The target is a SEFIR domain-containing protein from Bacillales.

Target sequence: MSQRNPKVFVSYSWDNIEHQQWVVDLTNGLRRKGIDATMDLFQTQQKTVNLNRMMIENIKQSDYVVVVLTEEYAKKADNFQGGVGFETLLTIPDIKNNLSKLIFIMRHNGDYTKVFPFHVRDIYAIDFSNDNQFESKLEELIYKIYDVPLYEVDPIGIMPDLKPWDK

Starting minibinder: MTFLAIIIFIYLVHNQDGIFAKDVALTFDELAKEAKDPLDKRVYEASAKESEKYIGNEEAAQEMLRKIWQILVEALLDDYLAKQ

Folding the sequences together gives this model.
């Protein structure tokens, strides 16, 4: 069986046209590195079928969903959850085990606490907020998608023979 | 089943601007017809039926989305508890 390209759906909110173009640039950056990445705007360009069906099928077929957290994304996510949100579902083991399908990245305007939905504040997100670091953060995301550690981890060494200092 | 939660979460985030209850109901009805997992089918059918109540009442769309989320949460919890 030949190795296939990782499939990724990029989930984002329609904050403004600058953000939409930024997500296009991110998605195409992933594609240039062998990742079969797509987003809803690519689906809009192919409006021959039910757009919602195409989005759902892409999510079902994806290996990961990259969630682009912004203040607007967090507001939209919180808007429908009410008093019973994702944290209630996380008590169900099957749901907790499937959270690894989600990879979070963020774009904030200096206050990163506003980009996390109420129920998921402690999740690590790769910080793309500084455009000068875009290429290095994109590399970090690519390593995550390919499941390759950024750093090699040395094995635990032998405990040294430590003694109190003599006078 | 846990794809169900992810699918509905992402769908609800993406469908908050310019949403029409008829399109949501149609989408869930089609998903229900294709569903192989009985719990998935049940959630999709209930979501379609709930969405139909909002056709012609688009100012209440946010309430429709909250109801769909509630249907999912209750179904997942009921299923889990029944298996204990």

All structures and binding effects here come from modeling, and none has been tested experimentally.

Can a binder with I10Y and L31M out-bind the starting design? I10, in helix 1, rests against target S11 and I59; L31, in helix 2, meets target R53 and I56.

Prediction: No, it falls short. M31 keeps its partners, but Y10 switches to target V67, Y73 and L102. The ring may be too bulky for isoleucine's spot.

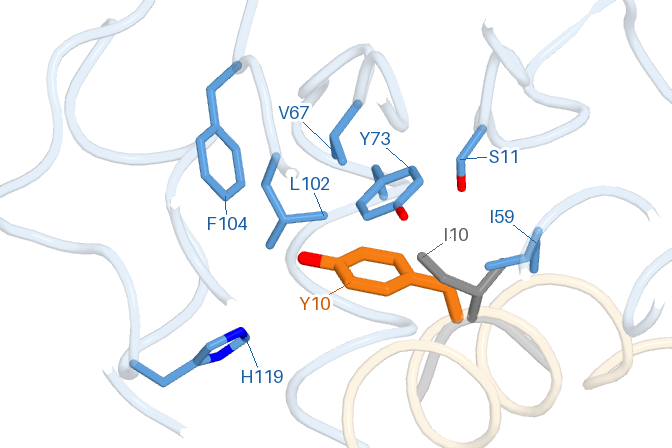
I10Y near target S11, I59, V67, Y73 and L102, with the old side chain gray, the new one orange and target residues blue. Dashes in these pictures mark polar contacts in a single prediction; only those that persist from model to model count as bonds in the text.

Are Y11M and V73P beneficial, detrimental or neutral? The binder's Y11, in helix 1, covers target N52, M55 and I56; its V73, in helix 4, touches target V84 and L89.

Prediction: Detrimental. M11 loses M55, P73 loses V84, and binder W69 slips off target Q81 and L89. Proline lacks a backbone NH and may distort the helix.

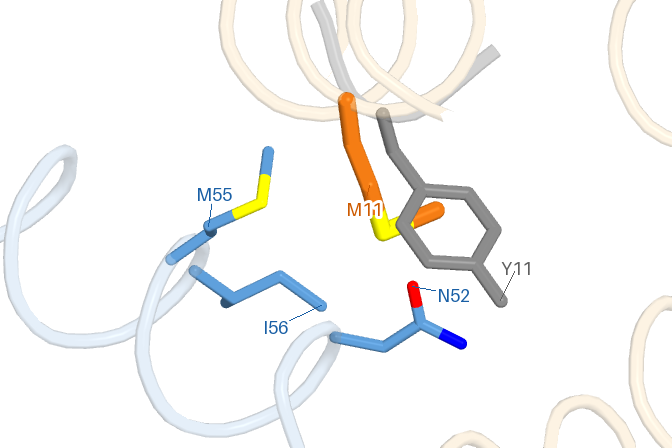
Y11M beside target N52, M55 and I56.

Would I regret ordering L12E with Y80F? In helix 1, L12 touches target F80; the binder's Y80, in helix 4, lies against target I92 and P93.

Prediction: Probably; binding gets worse. The binder shifts, and its new F80 keeps only P93. E12 still meets the target's F80, but a charged carboxylate is probably a poor neighbor for that greasy ring.

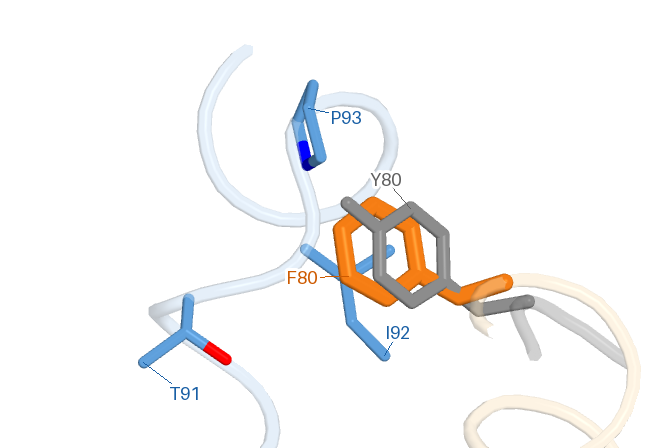
Y80F beside target T91, I92 and P93.

Do T2S and Y80F hurt binding? T2, in the binder's opening loop, touches target D94 and I95 and hydrogen-bonds to N98. Y80 again starts against target I92 and P93.

Prediction: No, they help, and this design becomes the current lead. S2 has no lasting contact, while binder F3 gains target N98. Binder F80 keeps both nonpolar partners, suggesting the tyrosine hydroxyl is dispensable. Either mutation could supply the gain.

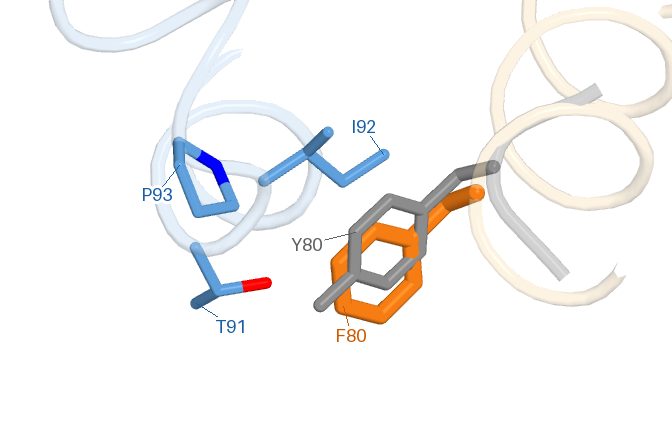
Y80F with target T91, I92 and P93.

What happens to affinity with Q16M and Q62L? Q16, in the loop after helix 1, hydrogen-bonds to target N79 and the backbone of K76. Q62, in helix 4, grazes N79.

Prediction: Affinity falls sharply. Both new side chains touch N79, and M16 also meets target K76 and F80, but without the hydrogen bonds. Helix 1 loses contacts with target K101, M55 and A77, so the cause may extend beyond the mutated sites.

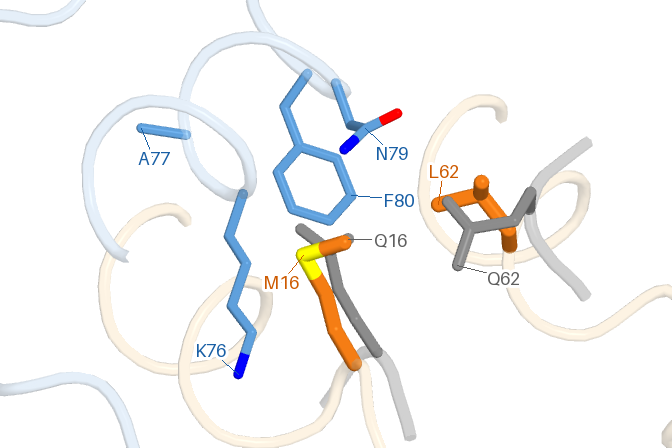
Q16M and Q62L near target K76, N79 and F80.

Tighter or looser binding after I7W, F20E and L76I? I7, in helix 1, contacts target I56 and K60; loop residue F20 has no regular partner; L76, in helix 4, touches target L89 and I95.

Prediction: Looser. W7 keeps the same partners and E20 stays unengaged, but I76 loses I95. Branching nearer the backbone may limit its reach.

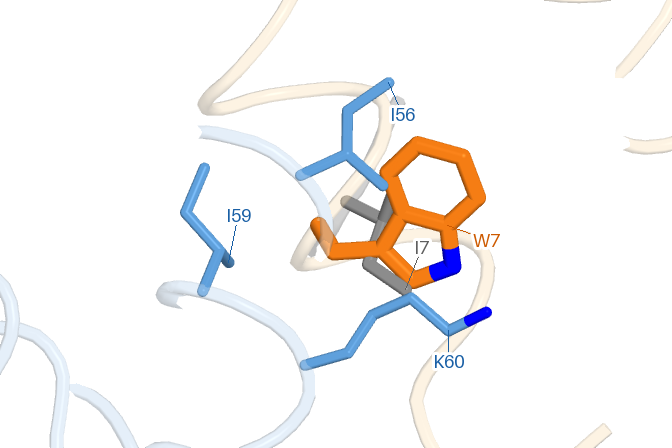
I7W beside target I56, I59 and K60.

Can M1L, Y11N and L65Y together beat the current lead? The binder's first residue touches target I95, Y11 spans target N52, M55 and I56, and L65, in helix 4, brushes target F80.

Prediction: No, they fall far short. The binder shifts and L1 disengages, though Y65 settles against F80. N11 retains only N52, through a hydrogen bond, which probably cannot replace a ring's broad nonpolar surface.

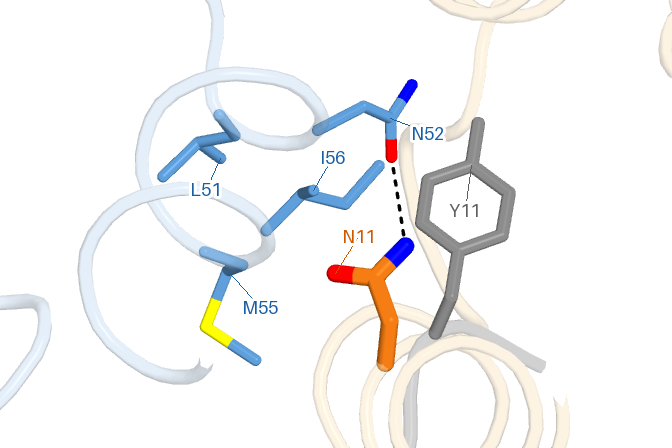
Y11N near target N52, M55 and I56.

Which label fits Y11F with Q16M: beneficial, detrimental or neutral? Y11 lies across target N52, M55 and I56, while Q16 hydrogen-bonds to target K76 and N79.

Prediction: Neutral, so the current lead stays. F11 keeps N52 and M55. M16 again trades hydrogen bonds for packing, but binder Q62 and R66 now bond to N79 and may compensate. Q16M evidently need not cause a large loss.

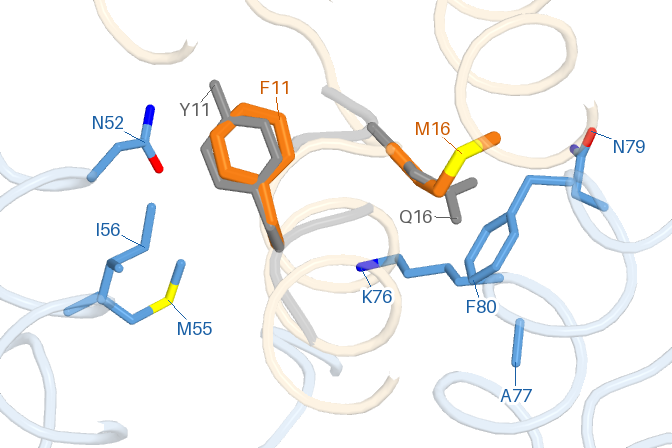
Y11F and Q16M with target N52, M55, I56, K76, N79 and F80.

Would I regret ordering I6V, L26Q and T27K? I6, in helix 1, nestles against target N98, K101 and L102. In helix 2, L26 has no stable partner and T27 skims target N52, R53 and I56.

Prediction: Probably; binding gets much worse. Q26 stays unengaged, and the shorter V6 reaches only L102. K27 meets N52, and binder E34 loses its salt bridge to target R53. Reduced packing and a new positive charge near R53 could both contribute.

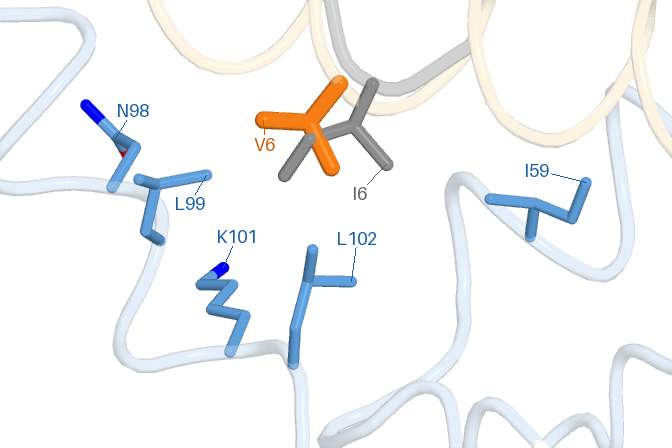
I6V beside target N98, K101 and L102.

Do F3L, L12Q and E34N hurt binding? Loop residue F3 touches target N98 and K101, and L12 touches target F80. E34, in helix 2, pairs with target R53 but also sits near negatively charged target E57.

Prediction: Yes, badly. L3 and N34 disengage, and the binder moves, taking Q12 over to hydrogen-bond with target S11, Y12 and D40. Those bonds apparently cannot repay the lost packing and salt bridge.

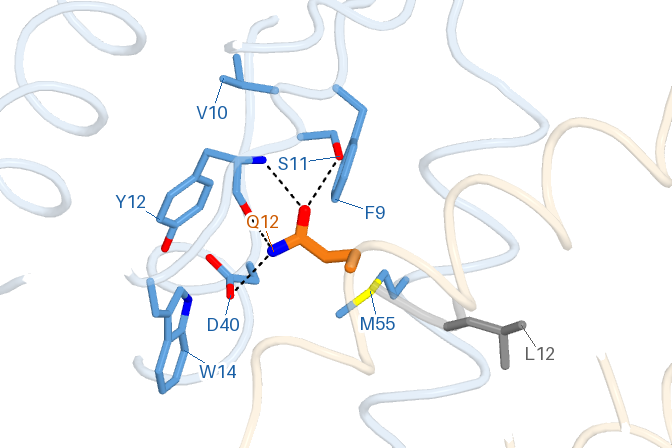
L12Q near target S11, Y12, D40 and M55, with the old binder overlaid on the new pose.

How does affinity respond to I6T, H14Q and D17E? I6 contacts target N98, K101 and L102. H14, in helix 1, hydrogen-bonds to target S11 and touches M55. Loop residue D17 forms a salt bridge with target K76.

Prediction: Affinity drops steeply. T6 moves to target I56, Q14 moves to target F80, and E17 only grazes K76. Such different partners suggest that helix 1 has lost its seating.

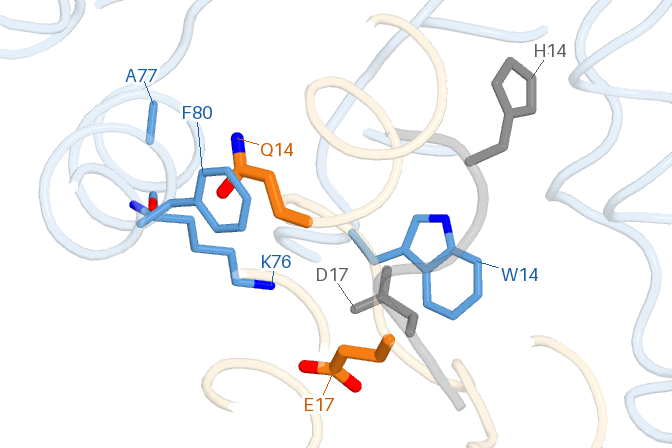
H14Q and D17E near target W14, K76 and F80, with the old binder overlaid on the new pose.

Is binding tighter or looser with H14L and L65I? H14 bonds to target S11 and touches M55; L65 only brushes target F80.

Prediction: Looser. I65 gains contact with F80 and L14 keeps M55, but leucine's side chain cannot hydrogen-bond. It may be too nonpolar for a site bordered by target S11 and D40.

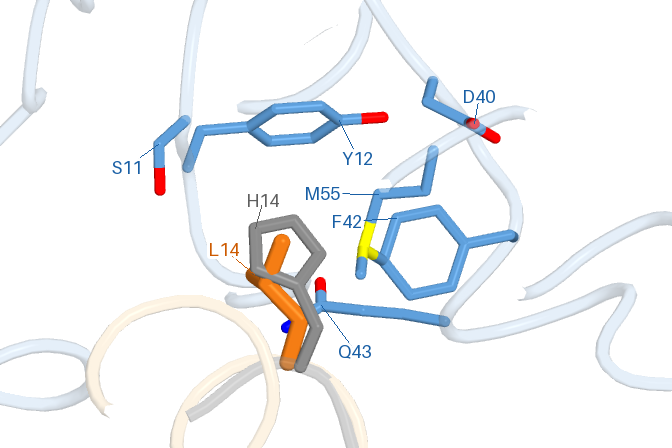
H14L near target S11, D40 and M55.

Can the F3W, V73L design out-bind the current lead? Binder F3 rests on target N98 and K101, and binder V73 on target V84 and L89.

Prediction: No, it falls short. W3 leaves N98 but adds target I59 and S62 through V65, while L73 swaps V84 for G85. The larger side chains may fit less comfortably, though the contacts offer no clear explanation.

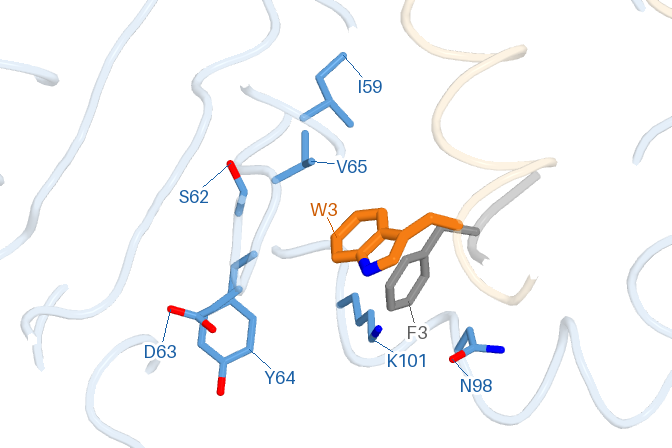
F3W near target I59, S62, D63, Y64, V65 and K101.

Beneficial, detrimental or neutral: Y11F, Q62L and L65F? Y11 covers target N52, M55 and I56, while Q62 and L65 make only glancing contact with target N79 and F80, respectively.

Prediction: Beneficial, and all three carry forward into the current lead. F11 keeps N52 and M55, L62 packs against N79, and F65 still just skims F80. Binder H14 exchanges its bond to target S11 for packing with D40. Adding nonpolar surface while keeping Q16 may help, but no single mutation can claim the credit.

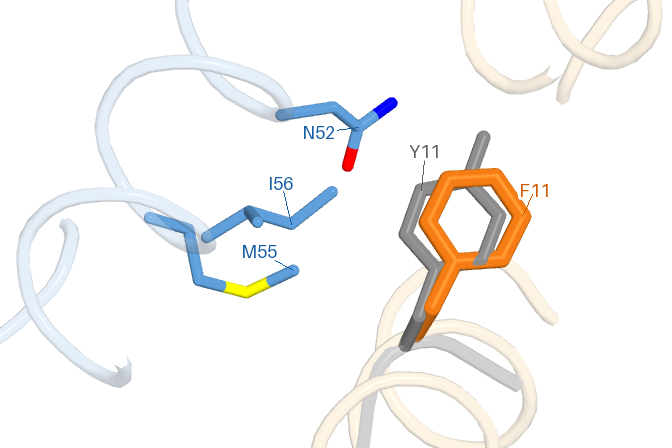
Y11F beside target N52, M55 and I56.

Is I10N with E34W an order I'd regret? I10 sits among target S11, I59 and V65, and E34 forms a salt bridge with target R53.

Prediction: Probably; binding gets far worse. N10 hydrogen-bonds to S11 and keeps I59 but loses V65. W34 touches R53 without an opposing charge. A polar group in a largely greasy site and the missing salt bridge are both plausible costs.

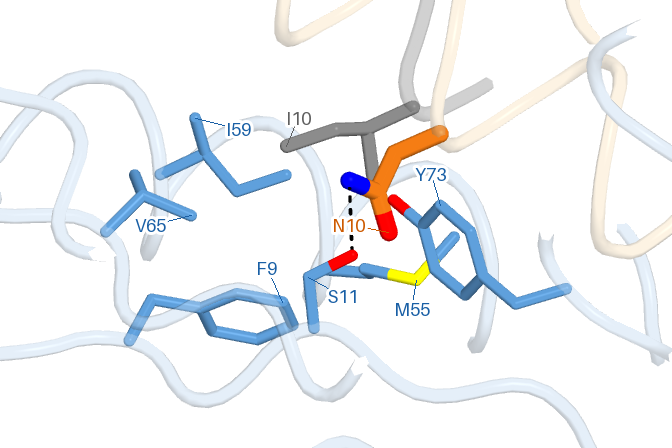
I10N among target S11, I59 and V65.

Do E34D, R66N and L76V hurt binding? E34 pairs with target R53. In helix 4, R66 bonds to target N79's backbone and touches target F80, while L76 meets target L89 and I95.

Prediction: Yes, they hurt. D34 preserves the salt bridge, but N66 loses the backbone bond and V76 loses I95. These two shorter side chains probably lack the reach.

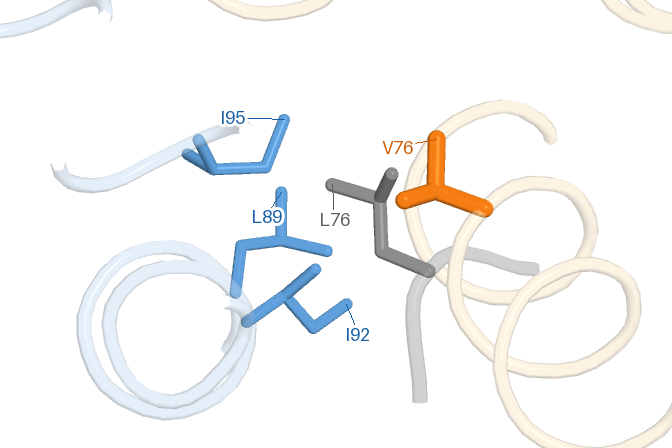
L76V near target L89, I92 and I95.

What happens to affinity with E30R, E34F and L76R? Helix 2's E30 and E34 both form salt bridges with target R53, and L76 lies against target L89 and I95.

Prediction: Affinity plunges, and the modeled complex is too uncertain to assign contacts. Removing both acids, placing a positive charge near R53 and putting another on a hydrophobic patch could all contribute.

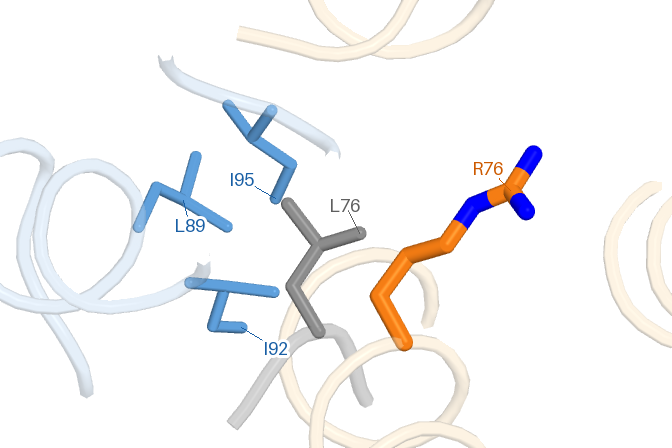
L76R near target L89, I92 and I95.

The best design overall carries T2S, Y11F, Q62L, L65F and Y80F. It is predicted to bind far better than the start, with a confidently modeled interface.

Final sequence: MSFLAIIIFIFLVHNQDGIFAKDVALTFDELAKEAKDPLDKRVYEASAKESEKYIGNEEAALEMFRKIWQILVEALLDDFLAKQ

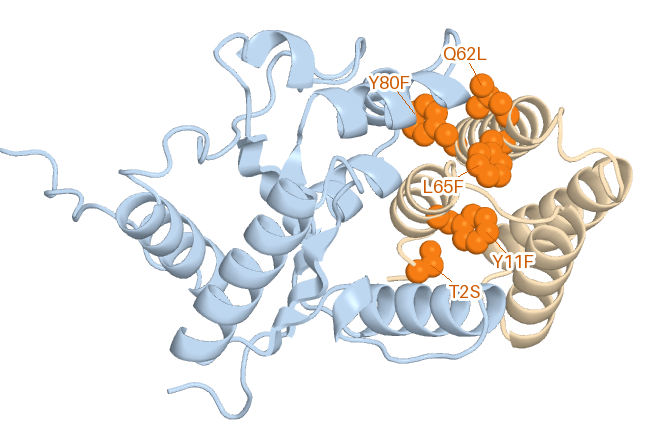
The final complex, with the target pale blue, the binder pale orange and side chains that differ from the start shown as orange spheres.

Because mutations come in groups, lessons about individual positions remain inferences. In binder helix 1, the predictions favor isoleucine at 6 and 10 against target L102, I59 and V65, an aromatic ring at 11 over target M55, and histidine at 14 near target D40. Binder F9, L12, V13 and W69 surround the target's F80 with nonpolar surface. In helix 4, the favored design sets V73, L76 and F80 against target V84, L89, I92, P93 and I95.

Among polar contacts, the predictions favor keeping binder E30 and E34 opposite target R53, D17 opposite target K76, and Q16 and R66 within bonding reach of target N79. They disfavor proline within helix 4, polar or charged replacements at hydrophobic contacts, shorter side chains at 6, 66 and 76, and extra bulk at 3, 7 and 10.